Client: The target is a glutathione S-transferase N-terminal domain-containing protein from Pseudomonadota: MMKRLQEWLDAMRERAGAPARSPSEQAEAKRRARGLTLYYRLTCPFCIKVFITLRRLNVQVERRNITTEADARRELLAEGGRQMVPCLRIDEAGKTRWLYESDDIIAYLEKRFRPGA

The starting antibody Fv, with heavy (HC) and light (LC) chains each numbered sequentially, is: VH: QVQLVQSGGEVKKPGASVKVSCKASGYTFTDLGISWVRQAPGQGLEWMGWINPNFDLENYEQKFQGRVTMTTDTSTGTAYMELRSLTSDDTAVYYCARRSHPDDEYYGSYIMDVWGQGTTVTVSS VL: DIQLTQSPDSLAVSLGERATINCKSSQSVDLGGLGDFKLAWYQQKPGQPPKLLIYWVSNRFSGVPDRFSGSGSGTDFTLTISSLQAEDVAVYYCQQNYFTTYTFGGGTKVDIK

Structure prediction before any mutation:
């Protein structure tokens, strides 16, 4: 399962290409990712789409596995409102927002991290 | 009952713009996104894009990038699609449809479960 | 991007007989072995908006009669109407989501012979 995902990610790599960034650009991407946390399960195909997107954008975000981390699962339900994945927690300017739906998460990440025109 | 009701048909000249409305009822408007799909006479369905009413998020099909703007008014539960720089190739029926997900455990909205009645837009000189 | 090719373009079937509609994608998305396609089927009658019939390849949407079934994997998918009824005269579309975008097949018109 994870091996076949890795093979598929490798095949996609040539098509999409991770953006090349200078060290200062990569440091900025890391700062902008700092308030983002992805809640997921490994068996979730929609979560895999988000992982593929993060790799394509060359962005790392904090990740919480709700299958193995009971505190993450409880937080997602209590604070996010639904125990459903994928969900992106967005901490920004002292506010927390919870974005559900894989395609919406992908669109958000692309808008936030896509290199400038 | 969930319902999407669209604005009436329009006739436009080339170079003009059109803005189609889609009024949602029977569910919490901000829970699910809206897709726009068009169908030229005698042709198949063509997906144009979707909008998330809770976030400043939209996603447009590459063909329409730069010509389309999708918006919502959450106070009225209404979605809008504006298409600019019209040509005769834009003559079609324009549908709004609610984006939905079939699974209780995963959020992957990939189907359109409720559709509006359609809005005919005719572009002629 | 994904291209969806439906066949045949049109089909005439006698009442009570079986109708079979094919949809082929230009590439398979198996998501590391977790599934190939989020493939759906829609029915559109003349002058009406499309209606969802089948989601996730083979699941009937609420209220869809048992005579409609879907199957397939990889790049090849099928919608079957086991016993065609008069009200099944329509154009049928397959639809796939690939990441954030949606693609429809070209449609298959089903008529009574």
């Amino acid at each position: 399962m994870m091996k076949r995902l890795q093979e598929w990610l490798d095949a996609m790599r040539e098509r999409a290409g991770a953006p090349a960034r200078s060290p200062s650009e990569q440091a900025e991407a890391k700062r902008r990712a700092r308030g983002l946390t992805l809640y997921y399960r490994l068996t979730c195909p929609f979560c895999i789409k988000v992982f593929i997107t993060l790799r394509r954008l060359n962005v790392q975000v904090e990740r919480r596995n709700i299958t193995t981390e009971a505190d993450a699962r409880r937080e997602l339900l209590a604070e996010g409102g639904r125990q459903m994945v994928p969900c992106l927690r967005i901490d920004e300017a002292g506010k927390t927002r919870w974005l559900y739906e894989s395609d919406d998460i992908i669109a958000y990440l692309e808008k936030r991290f896509r290199p400038g025109a | 009952q969930v319902q999407l009701v669209q604005s009436g048909g329009e006739v436009k000249k080339p170079g003009a713009s059109v803005k189609v409305s889609c009024k949602a009822s029977g569910y919490t408007f901000t829970d699910l996104g809206i897709s726009w799909v068009r169908q030229a006479p005698g042709q198949g369905l063509e997906w144009m894009g979707w909008i998330n009413p809770n976030f400043d998020l939209e996603n447009y099909e590459q063909k329409f990038q730069g010509r389309v703007t999708m918006t919502t008014d959450t106070s009225t539960g209404t979605a809008y699609m504006e298409l600019r720089s019209l040509t005769s190739d834009d003559t079609a029926v324009y549908y709004c449809a609610r984006r939905s997900h079939p699974d209780d455990e995963y959020y992957g909205s990939y189907i359109m479960d409720v559709w509006g009645q359609g809005t005919t837009v005719t572009v002629s000189s | 991007d994904i291209q969806l090719t439906q066949s045949p373009d049109s089909l005439a079937v006698s009442l009570g007989e079986r109708a079979t509609i094919n949809c082929k994608s230009s590439q398979s998305v198996d998501l590391g072995g977790l599934g190939d396609f989020k493939l759906a089927w829609y029915q559109q009658k003349p002058g009406q908006p499309p209606k969802l019939l089948i989601y996730w390849v083979s699941n009937r949407f609420s209220g869809v009669p048992d005579r409609f079934s879907g199957s397939g994997s990889g790049t090849d998918f099928t919608l079957t109407i086991s016993s065609l009824q008069a009200e099944d005269v329509a154009v049928y579309y397959c639809q796939q989501n690939y990441f954030t975008t949606y693609t429809f097949g070209g449609g298959t018109k089903v008529d009574i012979k």

Consultant: Every structure and binding outcome here comes from a computer prediction of the variant's interface, not from measurement.

Client: Round 1 makes HC Phe55→Met + HC Asp103→Leu + LC Gly33→Glu. What happens?

Consultant: The set is predicted to be deleterious. In CDR-H2, HC Phe55 lies against target Arg97, Trp98 and Leu99, and methionine trades Trp98 for Tyr108. The other new side chains find no steady partner, and HC Ser109 loses its hydrogen bond to target Glu101. The starting design remains the current lead.

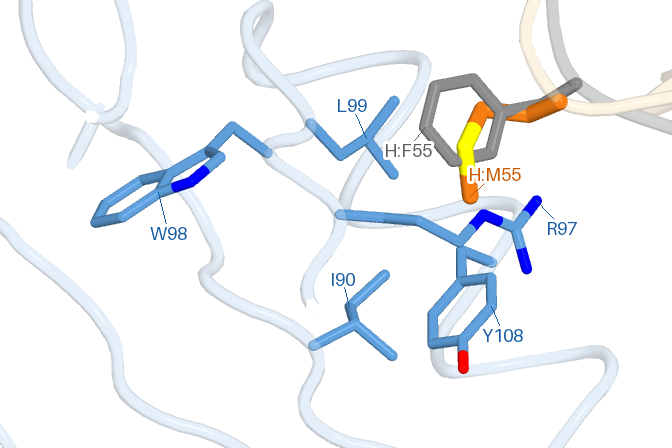
HC Phe55→Met near target Arg97, Trp98 and Leu99, with the old side chain gray, the new one orange and target residues blue. These views use one predicted model apiece and draw its polar contacts as dashes; the text counts only contacts that most of the models share.

Client: And round 2, HC His101→Pro + HC Gly108→Ser + HC Ser109→Gly?

Consultant: These CDR-H3 changes are predicted to be beneficial. HC Pro101 rests on target Arg82 and Met84, where histidine made only glancing contact. HC Ser108 nestles against target Val85 and Pro86 and hydrogen-bonds to the backbones of those residues, Glu101 and Ser102. HC Gly109 gives up serine's bonds to target Glu101.

The loop appears to slip by a residue: HC Ser108 inherits the backbone pairing of HC Tyr107, which moves onto target Cys44 and Pro45. No single change can take the credit, and all three enter the current lead.

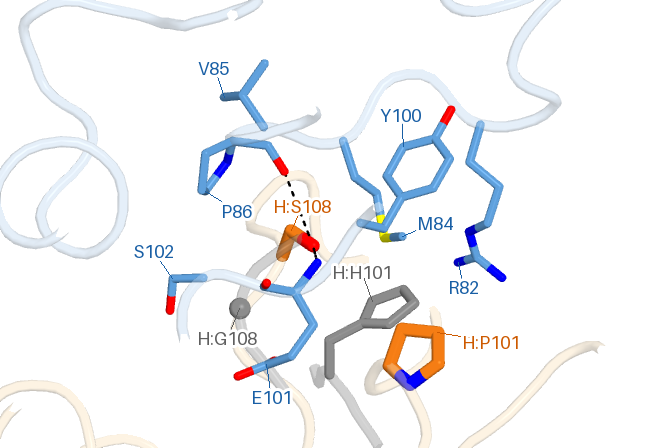
HC Gly108→Ser + HC His101→Pro near target Arg82, Met84 and Val85, with the old binder laid onto the new pose.

Client: Round 3 tries HC Leu57→Ile + LC Phe99→Tyr on that design.

Consultant: The pair is predicted to be deleterious. HC Ile57 keeps target Asp104 and Tyr108 but loses Ala107. In CDR-L3, LC Tyr99 exchanges packing against target Lys49 and Ile52 for hydrogen bonds to Thr53 and Arg56. The polar gains may not repay the lost nonpolar contact.

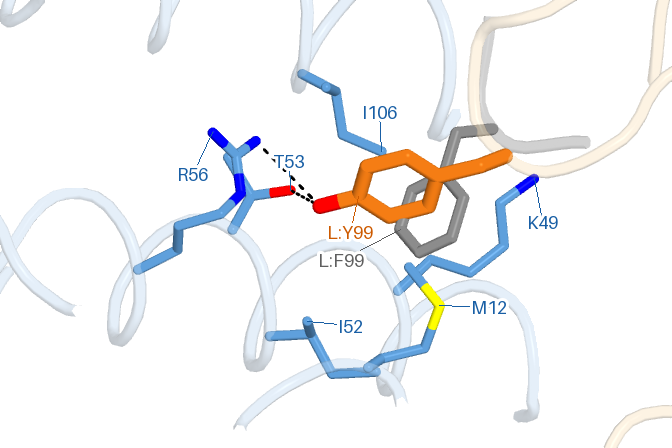
LC Phe99→Tyr among target Lys49, Ile52, Thr53 and Arg56.

Client: What about round 4, HC Phe55→Tyr + LC Phe37→Ile?

Consultant: The prediction is strongly deleterious. HC Tyr55 bonds to the backbone of target Trp98 but leaves Ile90 and Arg97. In CDR-L1, LC Phe37 covers target Pro45 and Phe46, while isoleucine holds neither. Either disturbed ring contact could be responsible.

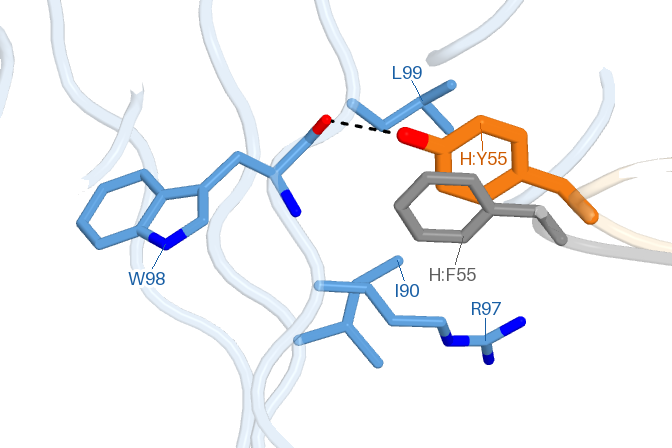
HC Phe55→Tyr beside target Ile90, Arg97, Trp98 and Leu99.

Client: Round 5 is HC Ser108→Asn + LC Leu34→Ile + LC Phe99→Tyr.

Consultant: It is predicted to be deleterious. HC Asn108 keeps the bonds to target Val85 and Pro86 but drops those to Glu101 and Ser102, suggesting that the longer amide fits this niche poorly. LC Ile34 adds target Pro45, while LC Tyr99 stays on Ile52 and bonds to Lys49 through its backbone.

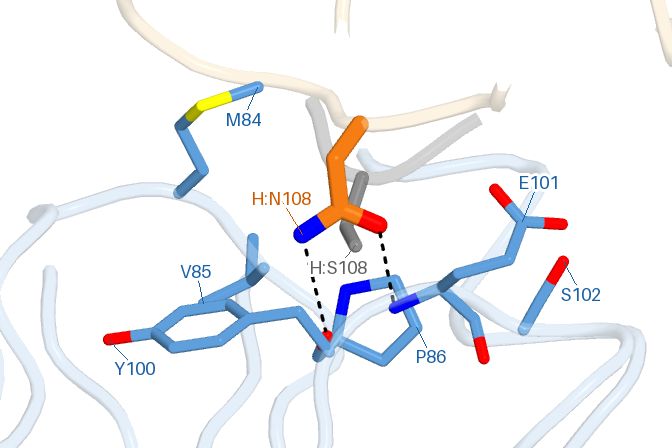
HC Ser108→Asn near target Val85, Pro86, Glu101 and Ser102.

Client: How does round 6 fare, with HC Trp50→Arg + HC Pro101→Glu + LC Tyr98→Met?

Consultant: A strongly deleterious effect is predicted. The broad ring of HC Trp50 spans target Asp103, Asp104 and Ala107 on a helix, whereas arginine offers only a salt bridge to Asp104. HC Glu101 loses proline's packing and sits near the target's own Glu101, where repulsion is plausible. LC Met98 merely grazes target Lys49.

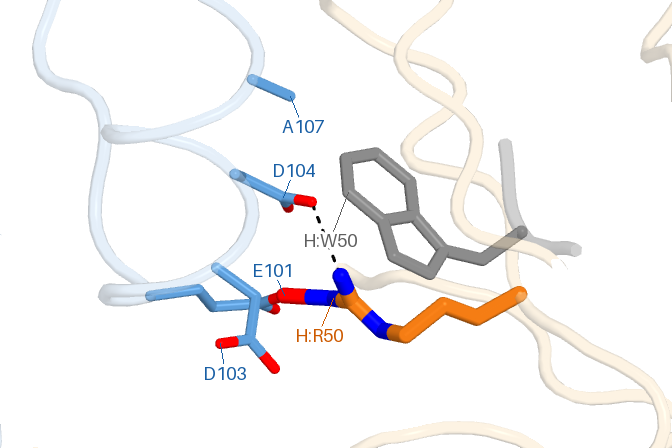
HC Trp50→Arg facing target Asp103, Asp104 and Ala107.

Client: Round 7 pairs HC Phe55→Val + HC Pro101→Glu.

Consultant: This too is predicted to be strongly deleterious. The smaller HC Val55 no longer reaches target Ile90. Here HC Glu101 forms a salt bridge with target Arg82, so repulsion cannot explain both glutamate variants. Both lose the backbone bond from HC Tyr106 to target Val85, hinting that proline helps shape the loop.

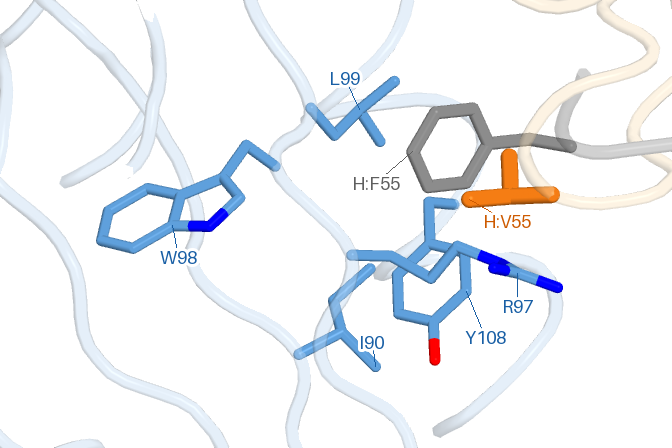
HC Phe55→Val beside target Ile90, Arg97 and Leu99.

Client: And HC Trp50→His + HC Tyr107→His + HC Gly109→Val in round 8?

Consultant: Together they are predicted to be deleterious. HC His50 hydrogen-bonds to target Asp104 but lacks tryptophan's coverage, and HC His107 loses target Pro45. HC Val109 gains packing against target Phe46, yet the salt bridges from HC Arg99 to target Asp104 and LC Lys38 to target Glu101 disappear.

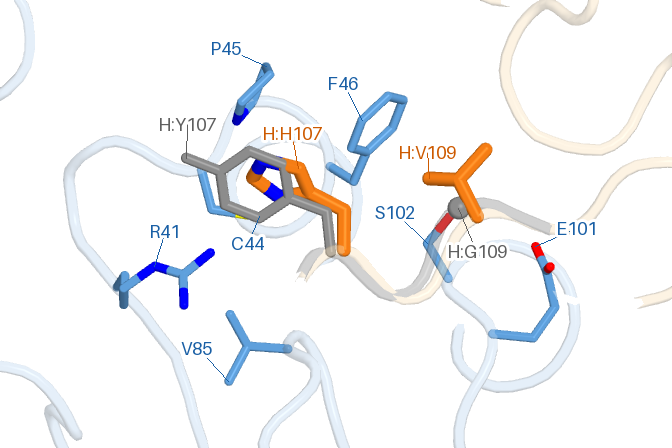
HC Tyr107→His + HC Gly109→Val near target Cys44, Pro45 and Phe46.

Client: Round 9 brings HC Pro101→Asn + HC Tyr107→Asn + HC Ser108→Tyr.

Consultant: The predicted effect is strongly deleterious. HC Tyr108 loses serine's entire hydrogen-bond network and only brushes target Phe46, probably because the ring cannot fit where serine sits. HC Asn107 leaves target Cys44 and Pro45, and HC Asn101 lets go of target Arg82.

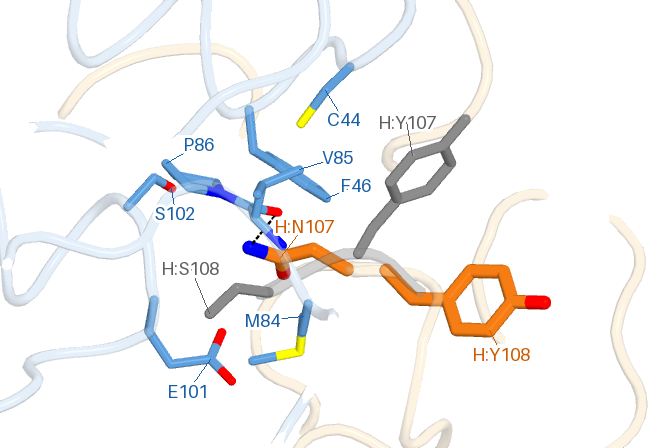
HC Tyr107→Asn + HC Ser108→Tyr around target Phe46, Met84 and Val85.

Client: What does round 10 do, with LC Leu31→Met + LC Lys38→Tyr + LC Tyr102→Thr?

Consultant: That combination is predicted to be deleterious. LC Met31 extends from target Trp8 to Ile48 and Lys49, and LC Tyr38 lies against Pro45, Phe46 and Lys49. However, lysine's salt bridges to target Glu101 and Asp103 vanish, as does the bond from LC Tyr102 to Asp103. Extra packing seems a poor substitute for pairing with these acids.

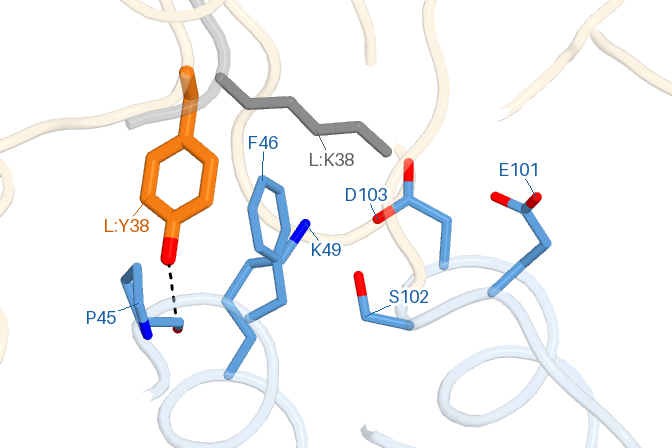
LC Lys38→Tyr among target Phe46, Lys49, Glu101 and Asp103.

Client: Round 11 is HC Arg99→Ser + LC Leu34→Ile.

Consultant: This is predicted to be strongly deleterious. HC Arg99 bridges to target Glu101 and Asp104, while the short, uncharged serine has no lasting contact. LC Ile34 keeps target Ile48 and adds Pro45. The lost charge is the likelier cause, though neither change appears alone.

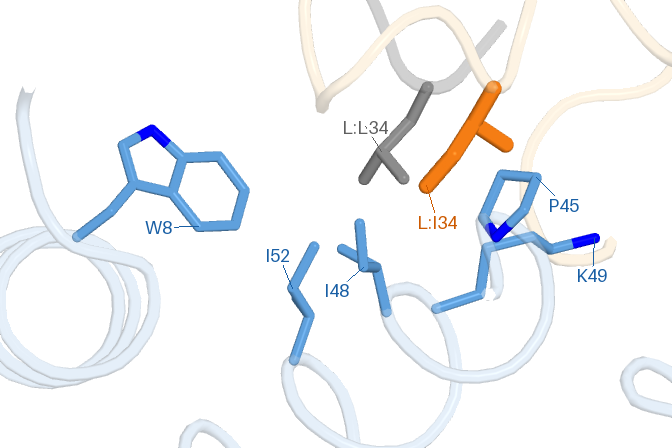
LC Leu34→Ile near target Pro45 and Ile48.

Client: And round 12, HC Tyr106→Asp + HC Tyr110→Lys + LC Leu31→Pro?

Consultant: The prediction comes out deleterious. HC Asp106 and HC Lys110 gain salt bridges to target Arg41 and Asp104, respectively. In exchange, the former loses its backbone bond to target Val85, the latter leaves Met84, and LC Pro31 leaves Trp8. HC Ser108 also loosens its hold, so the new charge pairs may come at the expense of fit.

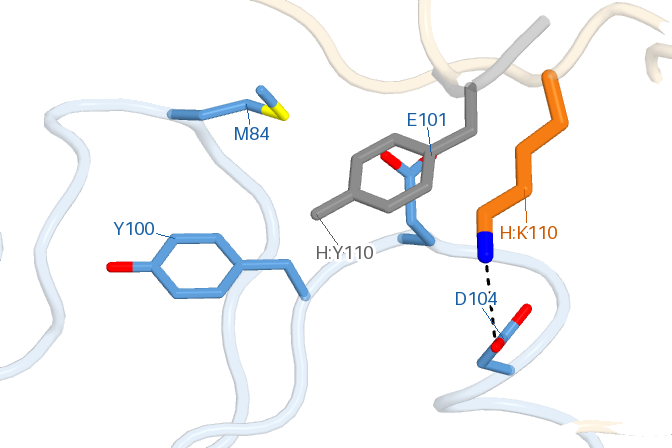
HC Tyr110→Lys beside target Met84, Glu101 and Asp104.

Client: Round 13 combines HC Glu105→Ser + HC Tyr106→Asp.

Consultant: The pair is predicted to be beneficial and joins the current lead. HC Glu105 only skims target Met84, whereas Ser105 makes a backbone hydrogen bond to target Arg82. This time HC Asp106 preserves the backbone pairing with target Val85. Aspartate is thus compatible with a gain, though its own share is unknown.

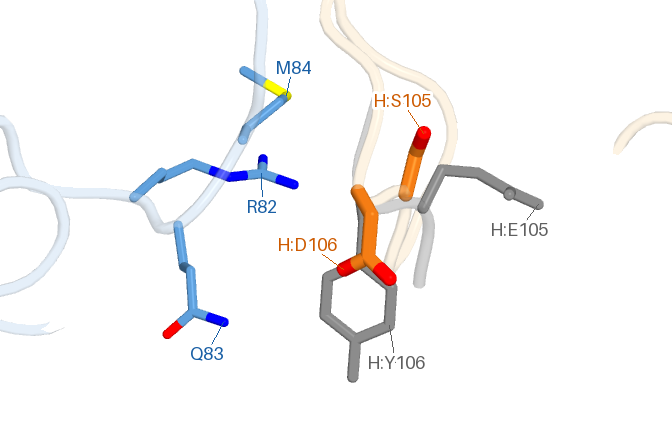
HC Glu105→Ser + HC Tyr106→Asp near target Arg82, Gln83 and Met84.

Client: What follows from HC Tyr107→Val + HC Gly109→Leu in round 14?

Consultant: They are predicted to be deleterious. HC Tyr107 now bonds to the backbone of target Thr43 and covers Cys44, Pro45 and Phe46. Valine reaches only Phe46. HC Leu109 leans on that same residue, apparently without making up the loss.

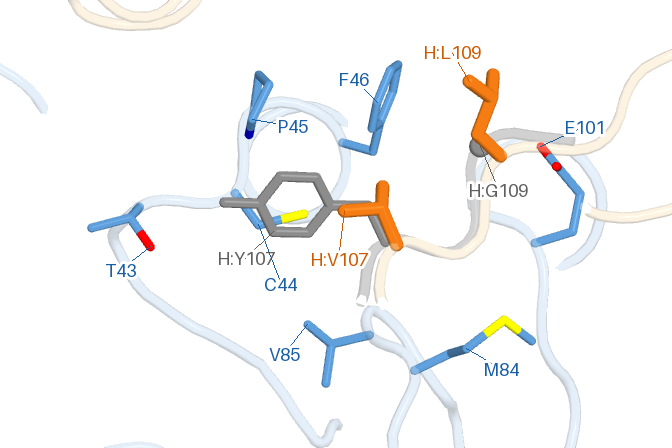
HC Tyr107→Val + HC Gly109→Leu by target Thr43, Cys44, Pro45 and Phe46.

Client: Round 15 makes HC Arg99→Lys + LC Leu34→Trp.

Consultant: A deleterious result is predicted. HC Lys99 retains the salt bridge to target Asp104 but not Glu101, perhaps because spanning both takes arginine's wider charged group. LC Trp34 keeps target Ile48 and swaps Pro45 for Met1 and Leu5, which could also matter.

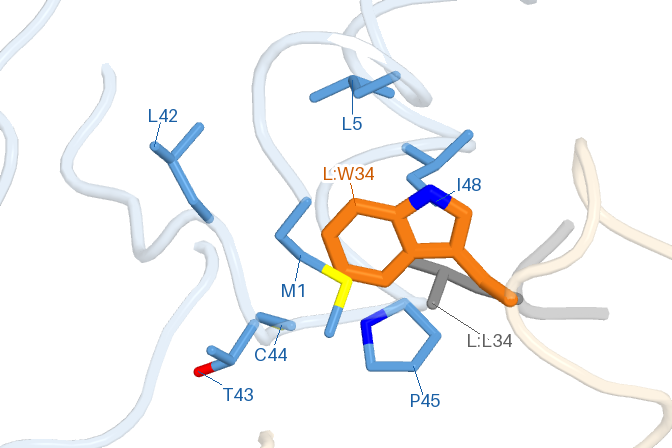
LC Leu34→Trp among target Met1, Leu5, Pro45 and Ile48.

Client: How about round 16, HC Tyr107→Met + LC Phe99→Tyr?

Consultant: It is predicted to be neutral, so the current lead stays. HC Met107 loses the bond to target Thr43 but still covers Cys44, Pro45 and Phe46, suggesting that reach matters more than a ring. LC Tyr99 leaves target Ile52 and hydrogen-bonds to Lys49, Thr53, Arg56 and Glu110. The changes might also offset each other.

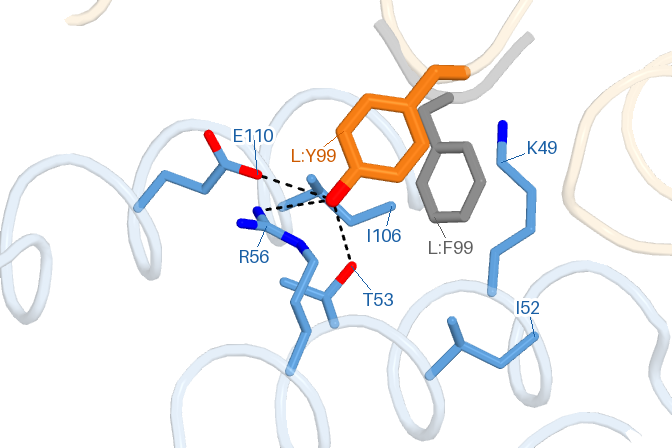
LC Phe99→Tyr near target Lys49, Thr53, Arg56 and Glu110.

Client: Round 17 is HC Ser108→Val + LC Lys38→Arg + LC Phe99→Tyr.

Consultant: These are predicted to be deleterious. HC Val108, which has no hydroxyl, keeps the backbone pairing with target Val85 but loses the bonds to Pro86, Glu101 and Ser102. LC Arg38 preserves lysine's salt bridges but approaches the like-charged target Lys49. LC Tyr99 again trades target Ile52 for polar contacts.

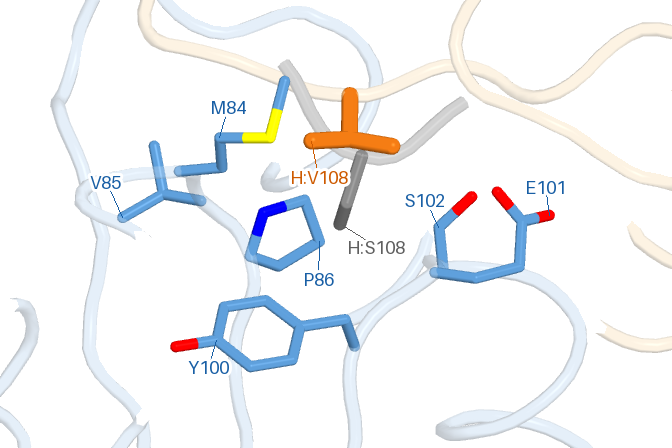
HC Ser108→Val beside target Val85, Pro86, Glu101 and Ser102.

Client: Which design is best overall?

Consultant: The current lead from round 13, carrying HC His101→Pro + HC Glu105→Ser + HC Tyr106→Asp + HC Gly108→Ser + HC Ser109→Gly. It is predicted to bind far better than the start, with a confidently modelled interface: VH: QVQLVQSGGEVKKPGASVKVSCKASGYTFTDLGISWVRQAPGQGLEWMGWINPNFDLENYEQKFQGRVTMTTDTSTGTAYMELRSLTSDDTAVYYCARRSPPDDSDYSGYIMDVWGQGTTVTVSS VL: DIQLTQSPDSLAVSLGERATINCKSSQSVDLGGLGDFKLAWYQQKPGQPPKLLIYWVSNRFSGVPDRFSGSGSGTDFTLTISSLQAEDVAVYYCQQNYFTTYTFGGGTKVDIK

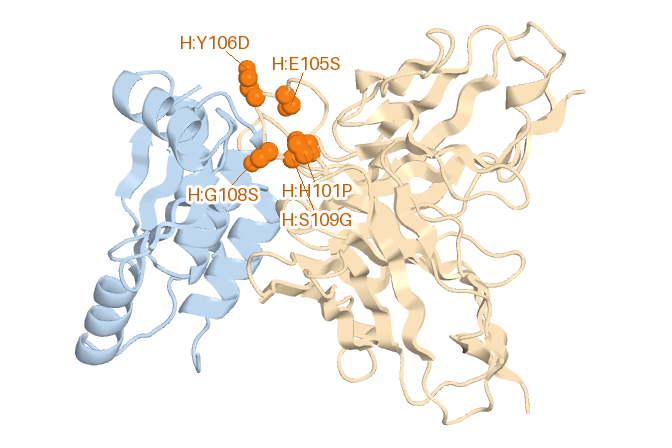
The whole final complex, with the target pale blue, the binder pale orange and side chains that differ from the start as orange spheres.

Client: What does this target want from a binder?

Consultant: The predictions favor a CDR-H3 that pairs with the target backbone at Val85 and Ser102. That means a small hydrogen-bonding serine at HC 108, accompanied by HC Pro101, Ser105, Asp106 and Gly109. HC 107 suits a side chain long enough to cover target Cys44 through Phe46, such as tyrosine or possibly methionine.

Around that loop, they favor positive charges at HC Arg99 and LC Lys38 for the target's acidic Glu101, Asp103 and Asp104, with aromatic packing from HC Trp50, Phe55 and Tyr110 and LC Phe37 and Phe99.

They disfavor designs that enlarge HC Ser108, replace HC Pro101, remove those positive charges or trade broad packing for an isolated polar contact. Because every round combines changes, these preferences for individual positions remain inferences.